The target is the phosphocarrier protein HPr from Actinomycetaceae.

Target sequence: MYTQTARVGSEVGLHARPAALIARKAQEFETAVFVTLGDETVEATSGLMIMTLGAQYGDEVVISSEDEEAVKQVSKLVEQAITPL

Starting antibody Fv, with its heavy chain (HC) and light chain (LC) each numbered sequentially: VH: QVQLVESGGGVVRPGRSLRLSCAASGFIYRPLPANWVRQAPGKGLEWVAYISLEGDRKYYRDSVKGRFTISRDDSKNTLYLQMNSLRTEDTAVYYCAREFLVPIGGKGKFGSEIVWGLGTTVTVSS VL: DIVMTQSPLSLSVTPGEPASISCRSSQSLLNDFGFAFLDWYLQKPGHSPQLLIYLVSDRNSGVPDRFSGSGSGTEYTLKISRVEAEDVGVYYCMQDVQWPPTFGQGTKLEIK

This is the structural model for those sequences.
Amino acid sequence: MYTQTARVGSEVGLHARPAALIARKAQEFETAVFVTLGDETVEATSGLMIMTLGAQYGDEVVISSEDEEAVKQVSKLVEQAITPL
Amino acid sequence: QVQLVESGGGVVRPGRSLRLSCAASGFIYRPLPANWVRQAPGKGLEWVAYISLEGDRKYYRDSVKGRFTISRDDSKNTLYLQMNSLRTEDTAVYYCAREFLVPIGGKGKFGSEIVWGLGTTVTVSS
Amino acid sequence: DIVMTQSPLSLSVTPGEPASISCRSSQSLLNDFGFAFLDWYLQKPGHSPQLLIYLVSDRNSGVPDRFSGSGSGTEYTLKISRVEAEDVGVYYCMQDVQWPPTFGQGTKLEIK
């Protein structure tokens, strides 16, 4: 299991647009990808589940998967400053 | 629920200034990035300006750069657009568009909601 | 600036029939991660714009599933499977892949 800490770069947090982008990226991998905030973990292929974490700008989340490339790519996407307009 | 109300529009001659305000009401957990968008009479939508969450990054459409200044006062939950050296082509309804964090579920979980104001009319004519 | 071109600019639809609106961009709307940043807005008569679809195909909260979006690269489509009276207004596509964000000219939808 590979893990990487990612600081949320989206100023609106992991809500609609950032969550959808993360989910679409995670769906490109056959291996499951997970996002953890505190003691709460969700599967990254569901944008709705990602939003339930309530991750805000500057929060640290942990990305985990058996696929190291999936962890790297999803972590980069979490860290991008995506504007909400 | 959050509501946005713009004010400060009016009829002015070219070269004059106006300051638009966009006041938010209702419960707001924290302010988020915000935009001004305008619509000339009988025309489409045109993005005008953006301000980041912390107010340290601002972007403007080219036709207003140097003349307009976006700012925010988070203690008043208010967004501003200072419009200097107004031109007839600035005539439009001006909307603010802001995203807000709102509570969902328990344990401090939050979603976001995009809200557009009702608009304020700016008319620049001789 | 990225130019967004909509067609048709106006359409008149019988209630219950489908509608389709096209949006073409002067350059690709894909970002560095391969995602297209294309949104659809509806402005009902006398109202402020409201977001319908974001990121090409994701419906905003509360938007009925009769609205769907598709496309990639430089060509995008909004479809309404069965038009209702409440769908009247002007539809705009908008790109948010680079500064400045730009809108299409609008497509006015009317009921016959």
């Amino acid at each position: 299991m590979y893990t990487q800490t990612a600081r949320v770069g989206s100023e609106v947090g992991l809500h609609a647009r950032p969550a959808a982008l993360i989910a679409r990226k995670a769906q490109e991998f056959e291996t499951a990808v997970f996002v953890t905030l505190g003691d709460e973990t969700v599967e990254a292929t569901s944008g709705l589940m990602i939003m339930t974490l309530g991750a805000q700008y500057g929060d640290e989340v942990v990305i985990s998967s058996e696929d190291e490339e999936a962890v790297k790519q999803v972590s980069k996407l979490v860290e991008q400053a995506i504007t909400p307009l | 629920q959050v509501q946005l109300v713009e004010s400060g529009g009016g009829v002015v001659r070219p070269g004059r200034s106006l300051r638009l305000s966009c006041a938010a009401s209702g419960f707001i957990y924290r302010p988020l990035p915000a935009n001004w968008v305008r619509q000339a009479p009988g025309k489409g939508l045109e993005w005008v300006a953006y301000i980041s969450l912390e107010g340290d990054r601002k972007y403007y459409r080219d036709s207003v750069k140097g003349r307009f200044t976006i700012s925010r006062d988070d203690s008043k939950n208010t967004l501003y657009l200072q419009m200097n050296s107004l031109r007839t082509e600035d005539t439009a309804v001006y909307y603010c568009a802001r995203e807000f964090l709102v509570p969902i579920g328990g344990k401090g979980k939050f979603g976001s909601e995009i809200v557009w104001g009702l608009g304020t009319t700016v008319t620049v004519s001789s | 600036d990225i130019v967004m071109t909509q067609s048709p600019l106006s359409l008149s639809v019988t209630p219950g029939e489908p509608a389709s609106i096209s949006c073409r961009s002067s350059q690709s709307l894909l970002n560095d991660f391969g995602f297209a940043f294309l949104d659809w807005y509806l402005q009902k008569p006398g109202h402020s714009p409201q977001l319908l679809i974001y990121l090409v195909s994701d419906r905003n909260s509360g938007v009925p599933d009769r609205f769907s979006g598709s496309g990639s690269g430089t060509e995008y489509t909004l479809k309404i499977s069965r038009v209702e009276a409440e769908d009247v207004g002007v539809y705009y596509c908008m790109q948010d892949v680079q500064w400045p964000p730009t809108f299409g000219q609008g497509t006015k939808l009317e009921i016959k």

All structures and binding effects described here are computed predictions, not measurements.

## Trial 1

HC I104L + LC F37T appears to impair predicted binding severely. In the starting design, which is the first baseline, LC F37 rests against target L21 and I82, whereas HC I104 has no stable contact. The variant cannot be placed on the target with confidence. Loss of aromatic cover over two hydrophobic residues is a plausible cause, although the substitutions are not tested separately.

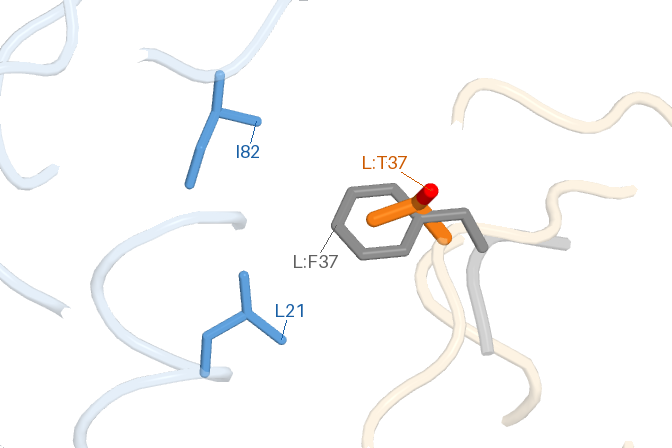
LC F37T beside target L21 and I82, with the old side chain in gray, the new one in orange and target residues in blue. Each close-up shows one of several predicted models, with close polar atoms joined by dashes; some don't hold up in repeat predictions, and the text doesn't count them.

## Trial 2

Applied to this binder, LC F33T + LC D58Q is predicted to be highly detrimental to binding. LC F33 lies against target K76, L77 and Q80, and LC D58 forms a salt bridge with target R24. No reliable complex emerges for the variant. Threonine offers less packing surface and glutamine lacks the charge, so either could contribute.

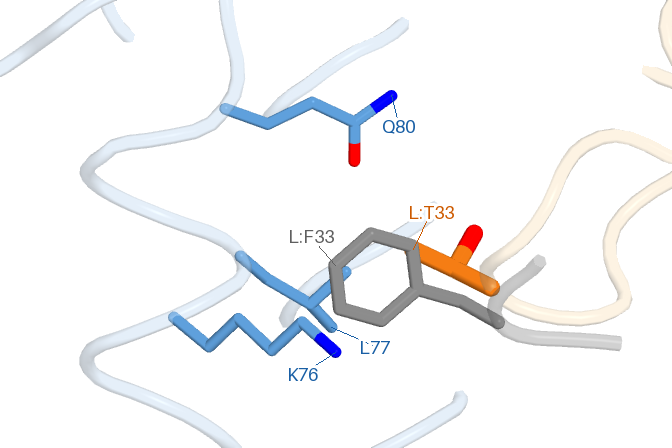
LC F33T with target K76, L77 and Q80.

## Trial 3

Should LC D39L + LC S57T be adopted, the target is expected to be held far more weakly. In the baseline, LC D39 pairs with the charge of target R17, and LC S57 hydrogen-bonds to target R24. The new arrangement is uncertain, but leucine cannot balance an arginine's charge, and the added methyl group of threonine may also fit poorly.

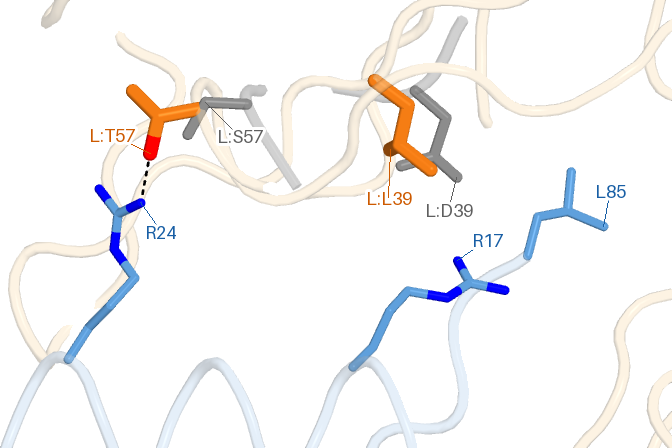
LC D39L + LC S57T with target R17, R24 and L85.

## Trial 4

Carrying HC S52G + LC Y54K, the modelled complex appears less stable than the baseline. HC S52 only grazes target E11, while the framework residue LC Y54 covers target A16 and R17. The variant's contacts cannot be assigned reliably. Lysine may be repelled by target R17, and glycine may loosen CDR-H2.

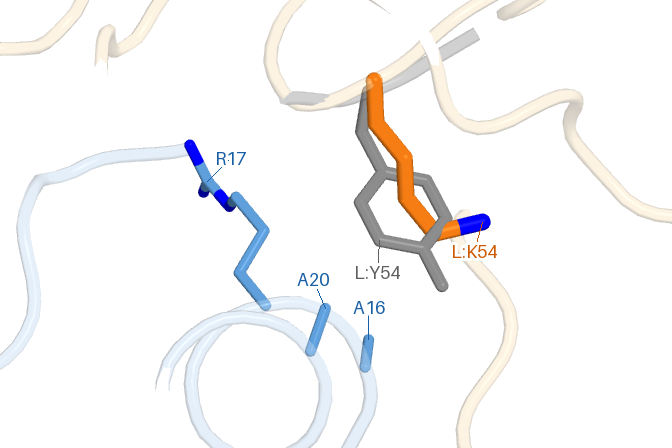
LC Y54K with target A16, R17 and A20.

## Trial 5

Introducing HC P33H + LC F35N is predicted to lower binding. HC P33 sits against target E11, and LC F35 spans target L21, R24, K25 and L77. The pair replaces a rigid proline and a broad aromatic ring with more polar residues, but without a dependable model of the complex the loss cannot be traced to either.

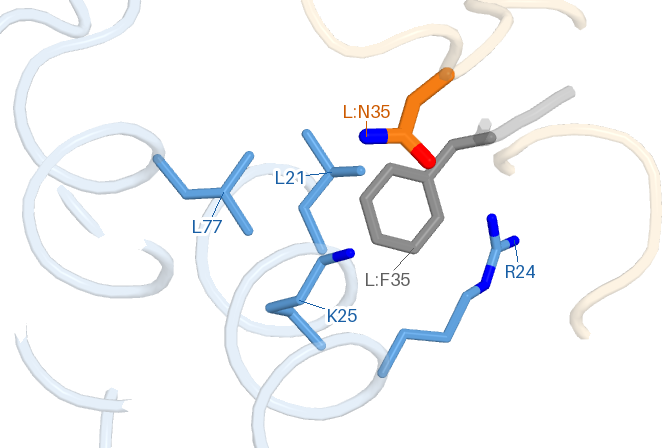
LC F35N with target L21, R24, K25 and L77.

## Trial 6

For LC D32E + LC F35N, the computed change in binding is an increase. LC N35 keeps only the contact with target L21, and LC E32 reaches just far enough to brush target Q80, where the shorter aspartate has no persistent partner. These contacts do not readily explain the gain. They do suggest that the ring at LC 35 is dispensable and that the previous loss depends on the combination. The pair becomes the baseline.

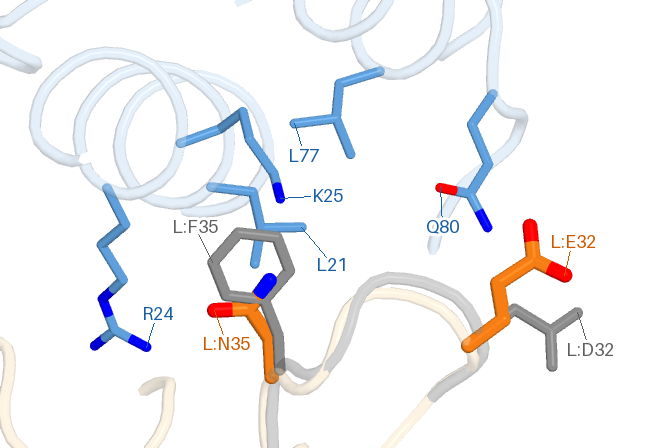
LC D32E + LC F35N with target L21, R24, K25, L77 and Q80.

## Trial 7

HC L32P + LC N31D appears to improve predicted binding. LC D31 makes a hydrogen bond to target Q80 that the asparagine lacks, while HC P32 gives up the leucine's contact with target V12. A carboxylate is a strong acceptor for the glutamine amide, and proline may stiffen CDR-H1, so either could help. Both substitutions are carried forward.

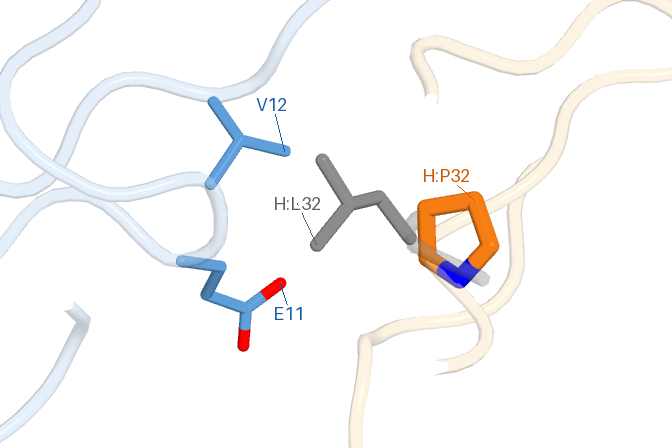
HC L32P with target E11 and V12.

## Trial 8

Applied to this baseline, HC P33H + HC E99Y is predicted to benefit binding. Where HC P33 packs against target E11 and P84, the histidine hydrogen-bonds through its backbone to E11 and also bonds to the backbone of P84. HC E99 touches target V12 and P84, hydrogen-bonds to H15 and forms a salt bridge with R17. The tyrosine instead lies against target V12 and L85 and bonds to the L85 backbone.

Elsewhere, HC P32 settles against target E11 and V12. The hydrogen bond from HC Y50 to target E11 disappears, as does the packing of HC I104 and HC K109 against target M51 and T52, respectively. A better grip on the target's C-terminus may outweigh these losses. Both substitutions are kept, and the contrast with trial 5 suggests that HC P33H must be judged in context.

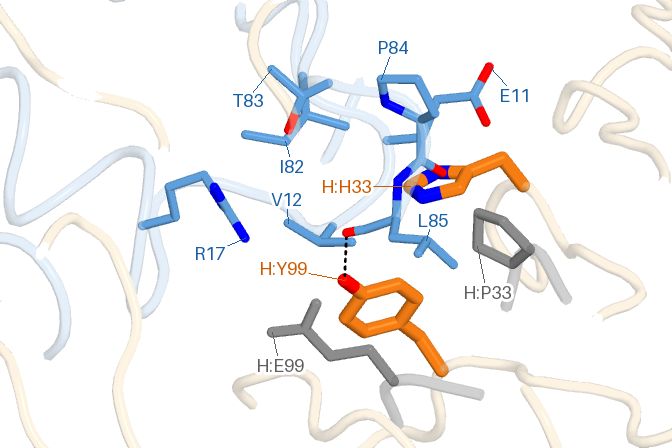
HC P33H + HC E99Y with target E11, V12, R17 and I82 through L85.

## Trial 9

Should LC F37V + LC D96S be adopted, the target is expected to be held more weakly. LC F37 here contacts target L21 and T83, which valine no longer engages. LC D96 forms a salt bridge with target R17 and hydrogen bonds to T83 and the L85 backbone, whereas serine merely rests against target P84. Shortening both side chains probably costs hydrophobic and polar support together.

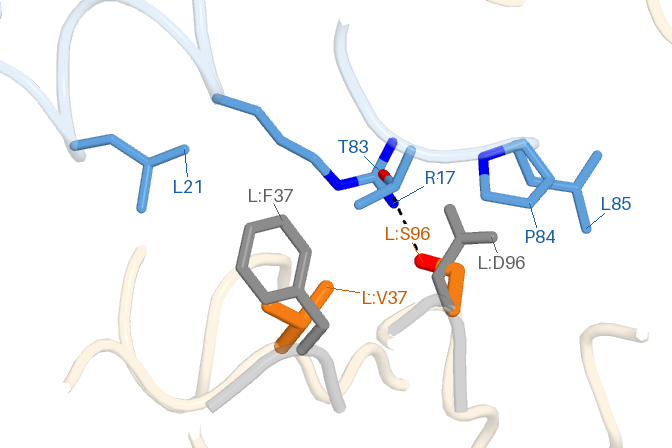
LC F37V + LC D96S with target R17, L21, T83, P84 and L85.

## Trial 10

With HC E54L + LC L55F, the modelled complex appears far less stable than the baseline. HC L54 loses only the glutamate's glancing contact with target Y57. LC F55, like the leucine, lies against target R17 and L21 and bonds through its backbone to R24. The contacts leave so large a loss unexplained.

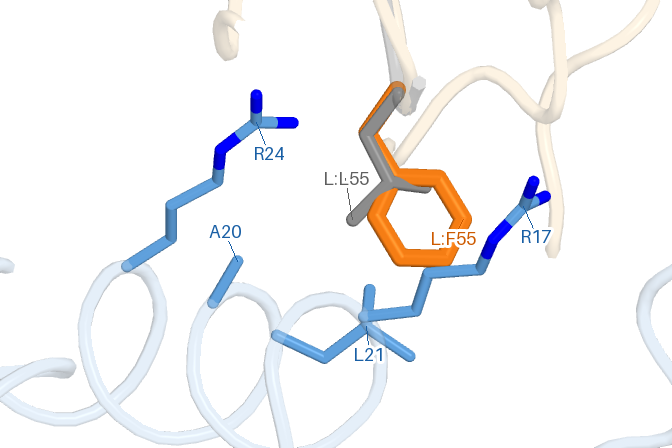
LC L55F with target R17, A20, L21 and R24.

## Trial 11

Introducing LC Y54S + LC L55Y is predicted to lower binding sharply. LC S54 still meets target R17 but no longer covers A16. LC Y55 keeps the packing against target R17 and L21 and gains a hydrogen bond to R17, but loses the backbone bond to R24. HC K109 also parts from target L53. The new bond apparently cannot offset a poorer fit along this helical surface.

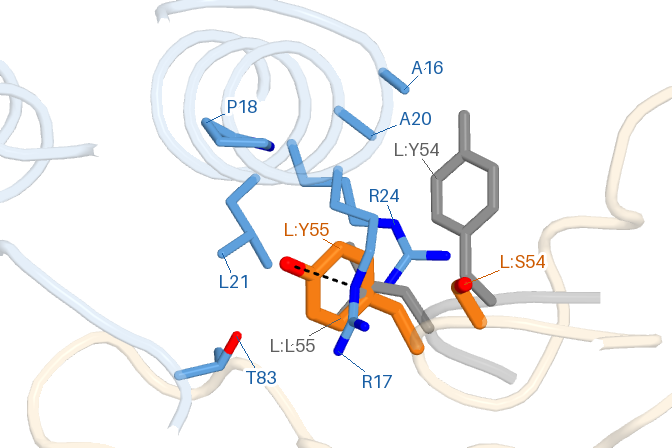
LC Y54S + LC L55Y with target residues including A16, R17, L21 and R24.

## Trial 12

For LC F37Y + LC P101A, computed binding decreases. LC Y37 retains contact with target L21 but not T83, while LC A101 touches target P84 as the proline does. The salt bridge between HC R57 and target E11 is also lost. The added hydroxyl may be unwelcome at a largely nonpolar site, or alanine may relax CDR-L3.

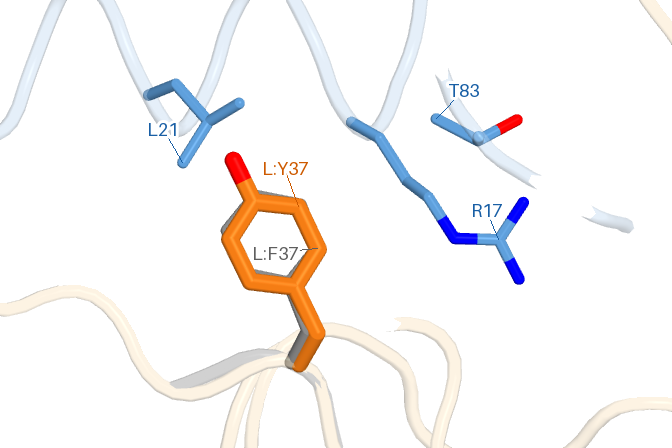
LC F37Y with target R17, L21 and T83.

## Trial 13

HC Y99L + LC L55D appears to impair predicted binding. HC L99 touches target I82 in place of V12 and L85, and loses the hydrogen bond to the L85 backbone. LC D55 gains a salt bridge with target R17 at the expense of the leucine's packing and its backbone bond to target R24. Other HC contacts shift, with gains at target V12 and H15 and losses at Y57. An extra charge pair seems insufficient compensation for what is removed.

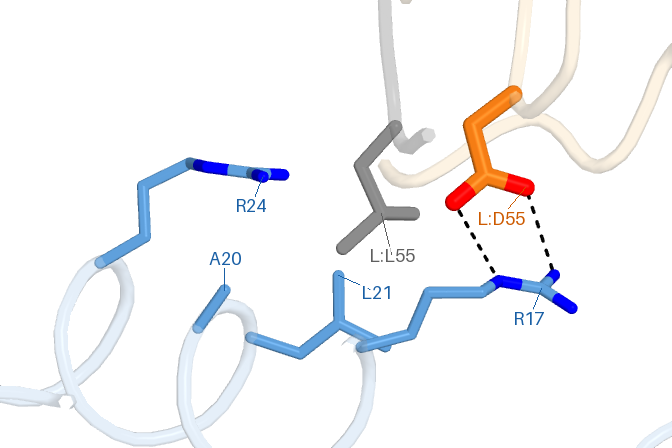
LC L55D with target R17, A20, L21 and R24.

## Trial 14

Applied to the baseline, HC Y29P + HC I114P is predicted to be beneficial for binding. Neither position engages the target consistently, before or after. HC H33 gains packing against target T83 and P84, and HC Y50 moves from target P84 to T83, while HC R30 and HC N35 lose hydrogen bonds to the target backbone. The effect is presumably indirect, perhaps through proline restricting CDR-H1 and CDR-H3. Both substitutions enter the baseline.

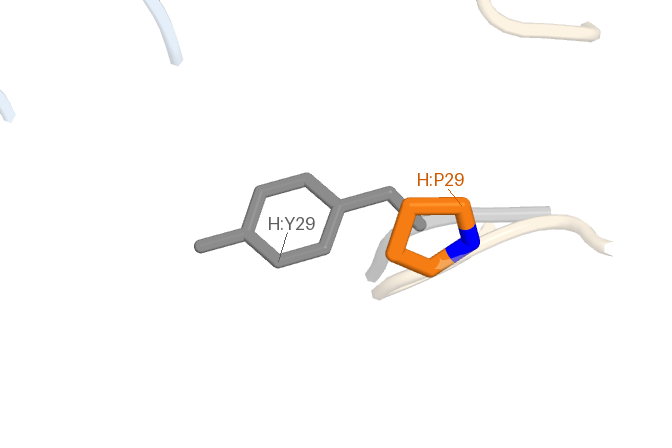
HC Y29P, with no target residue near enough to be drawn.

## Trial 15

Should HC L53K + HC G111E be adopted, a weaker hold on the target is expected. HC K53 preserves the leucine's contacts with target E11 and Y57, and HC E111 leans on target H15, which glycine scarcely reaches. Some contacts appear elsewhere, but hydrogen bonds from the HC F110 backbone to target Q56 and from HC E113 to target H15 vanish. Replacing glycine may distort CDR-H3, although the lysine could also contribute. The pair is not kept.

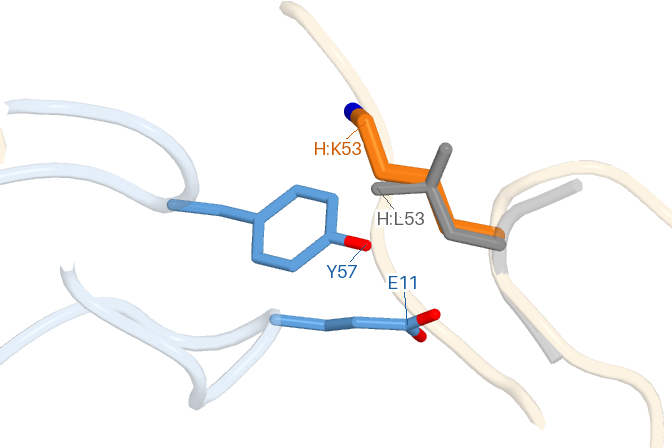
HC L53K with target E11 and Y57.

## Final design

The best design comes from trial 14 and is predicted to bind far better than the start, with a confidently modelled interface. It carries HC Y29P + L32P + P33H + E99Y + I114P and LC N31D + D32E + F35N.

Final sequence: VH: QVQLVESGGGVVRPGRSLRLSCAASGFIPRPPHANWVRQAPGKGLEWVAYISLEGDRKYYRDSVKGRFTISRDDSKNTLYLQMNSLRTEDTAVYYCARYFLVPIGGKGKFGSEPVWGLGTTVTVSS VL: DIVMTQSPLSLSVTPGEPASISCRSSQSLLDEFGNAFLDWYLQKPGHSPQLLIYLVSDRNSGVPDRFSGSGSGTEYTLKISRVEAEDVGVYYCMQDVQWPPTFGQGTKLEIK

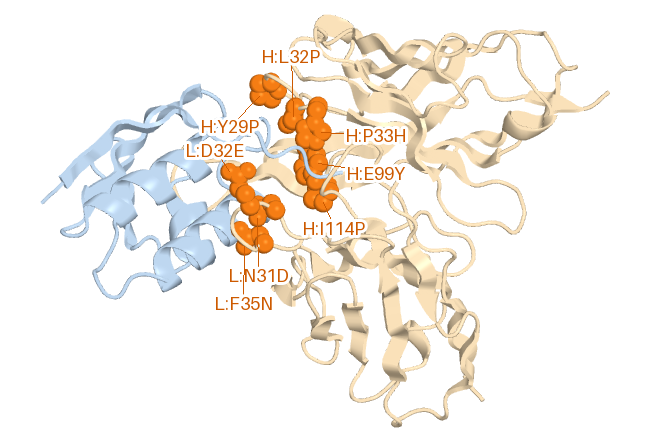
The whole final complex, with the target pale blue, the binder pale orange and side chains that differ from the start as orange spheres.

## What the predictions favor

Because every trial pairs two substitutions, preferences at single positions are inferences. Along the target's helices, the predictions favor acidic side chains opposite basic ones: LC D39 at target R17, LC D58 at target R24 and LC E32 at target K76. Hydrophobic packing accompanies these, with aromatic rings at LC F33, F37 and Y54 and leucine at LC 55. A smaller polar residue is acceptable at LC 35 alongside LC E32.

At the target's loops, they favor rings that both pack and hydrogen-bond, HC H33 and HC Y99, against target P84 and L85, supported by the carboxylate of LC D96. Basic HC R57 and HC K109 complement target E11 and E40, and prolines at HC 29, 32 and 114 may hold the binder's loops in shape.

The predictions argue against neutralizing LC D39, D58 or D96, replacing LC F37 or Y54 with smaller or more polar residues, placing an aromatic or acidic residue at LC 55, and, more tentatively, replacing HC G111. They also disfavor trading established packing and backbone hydrogen bonds for a single new polar contact.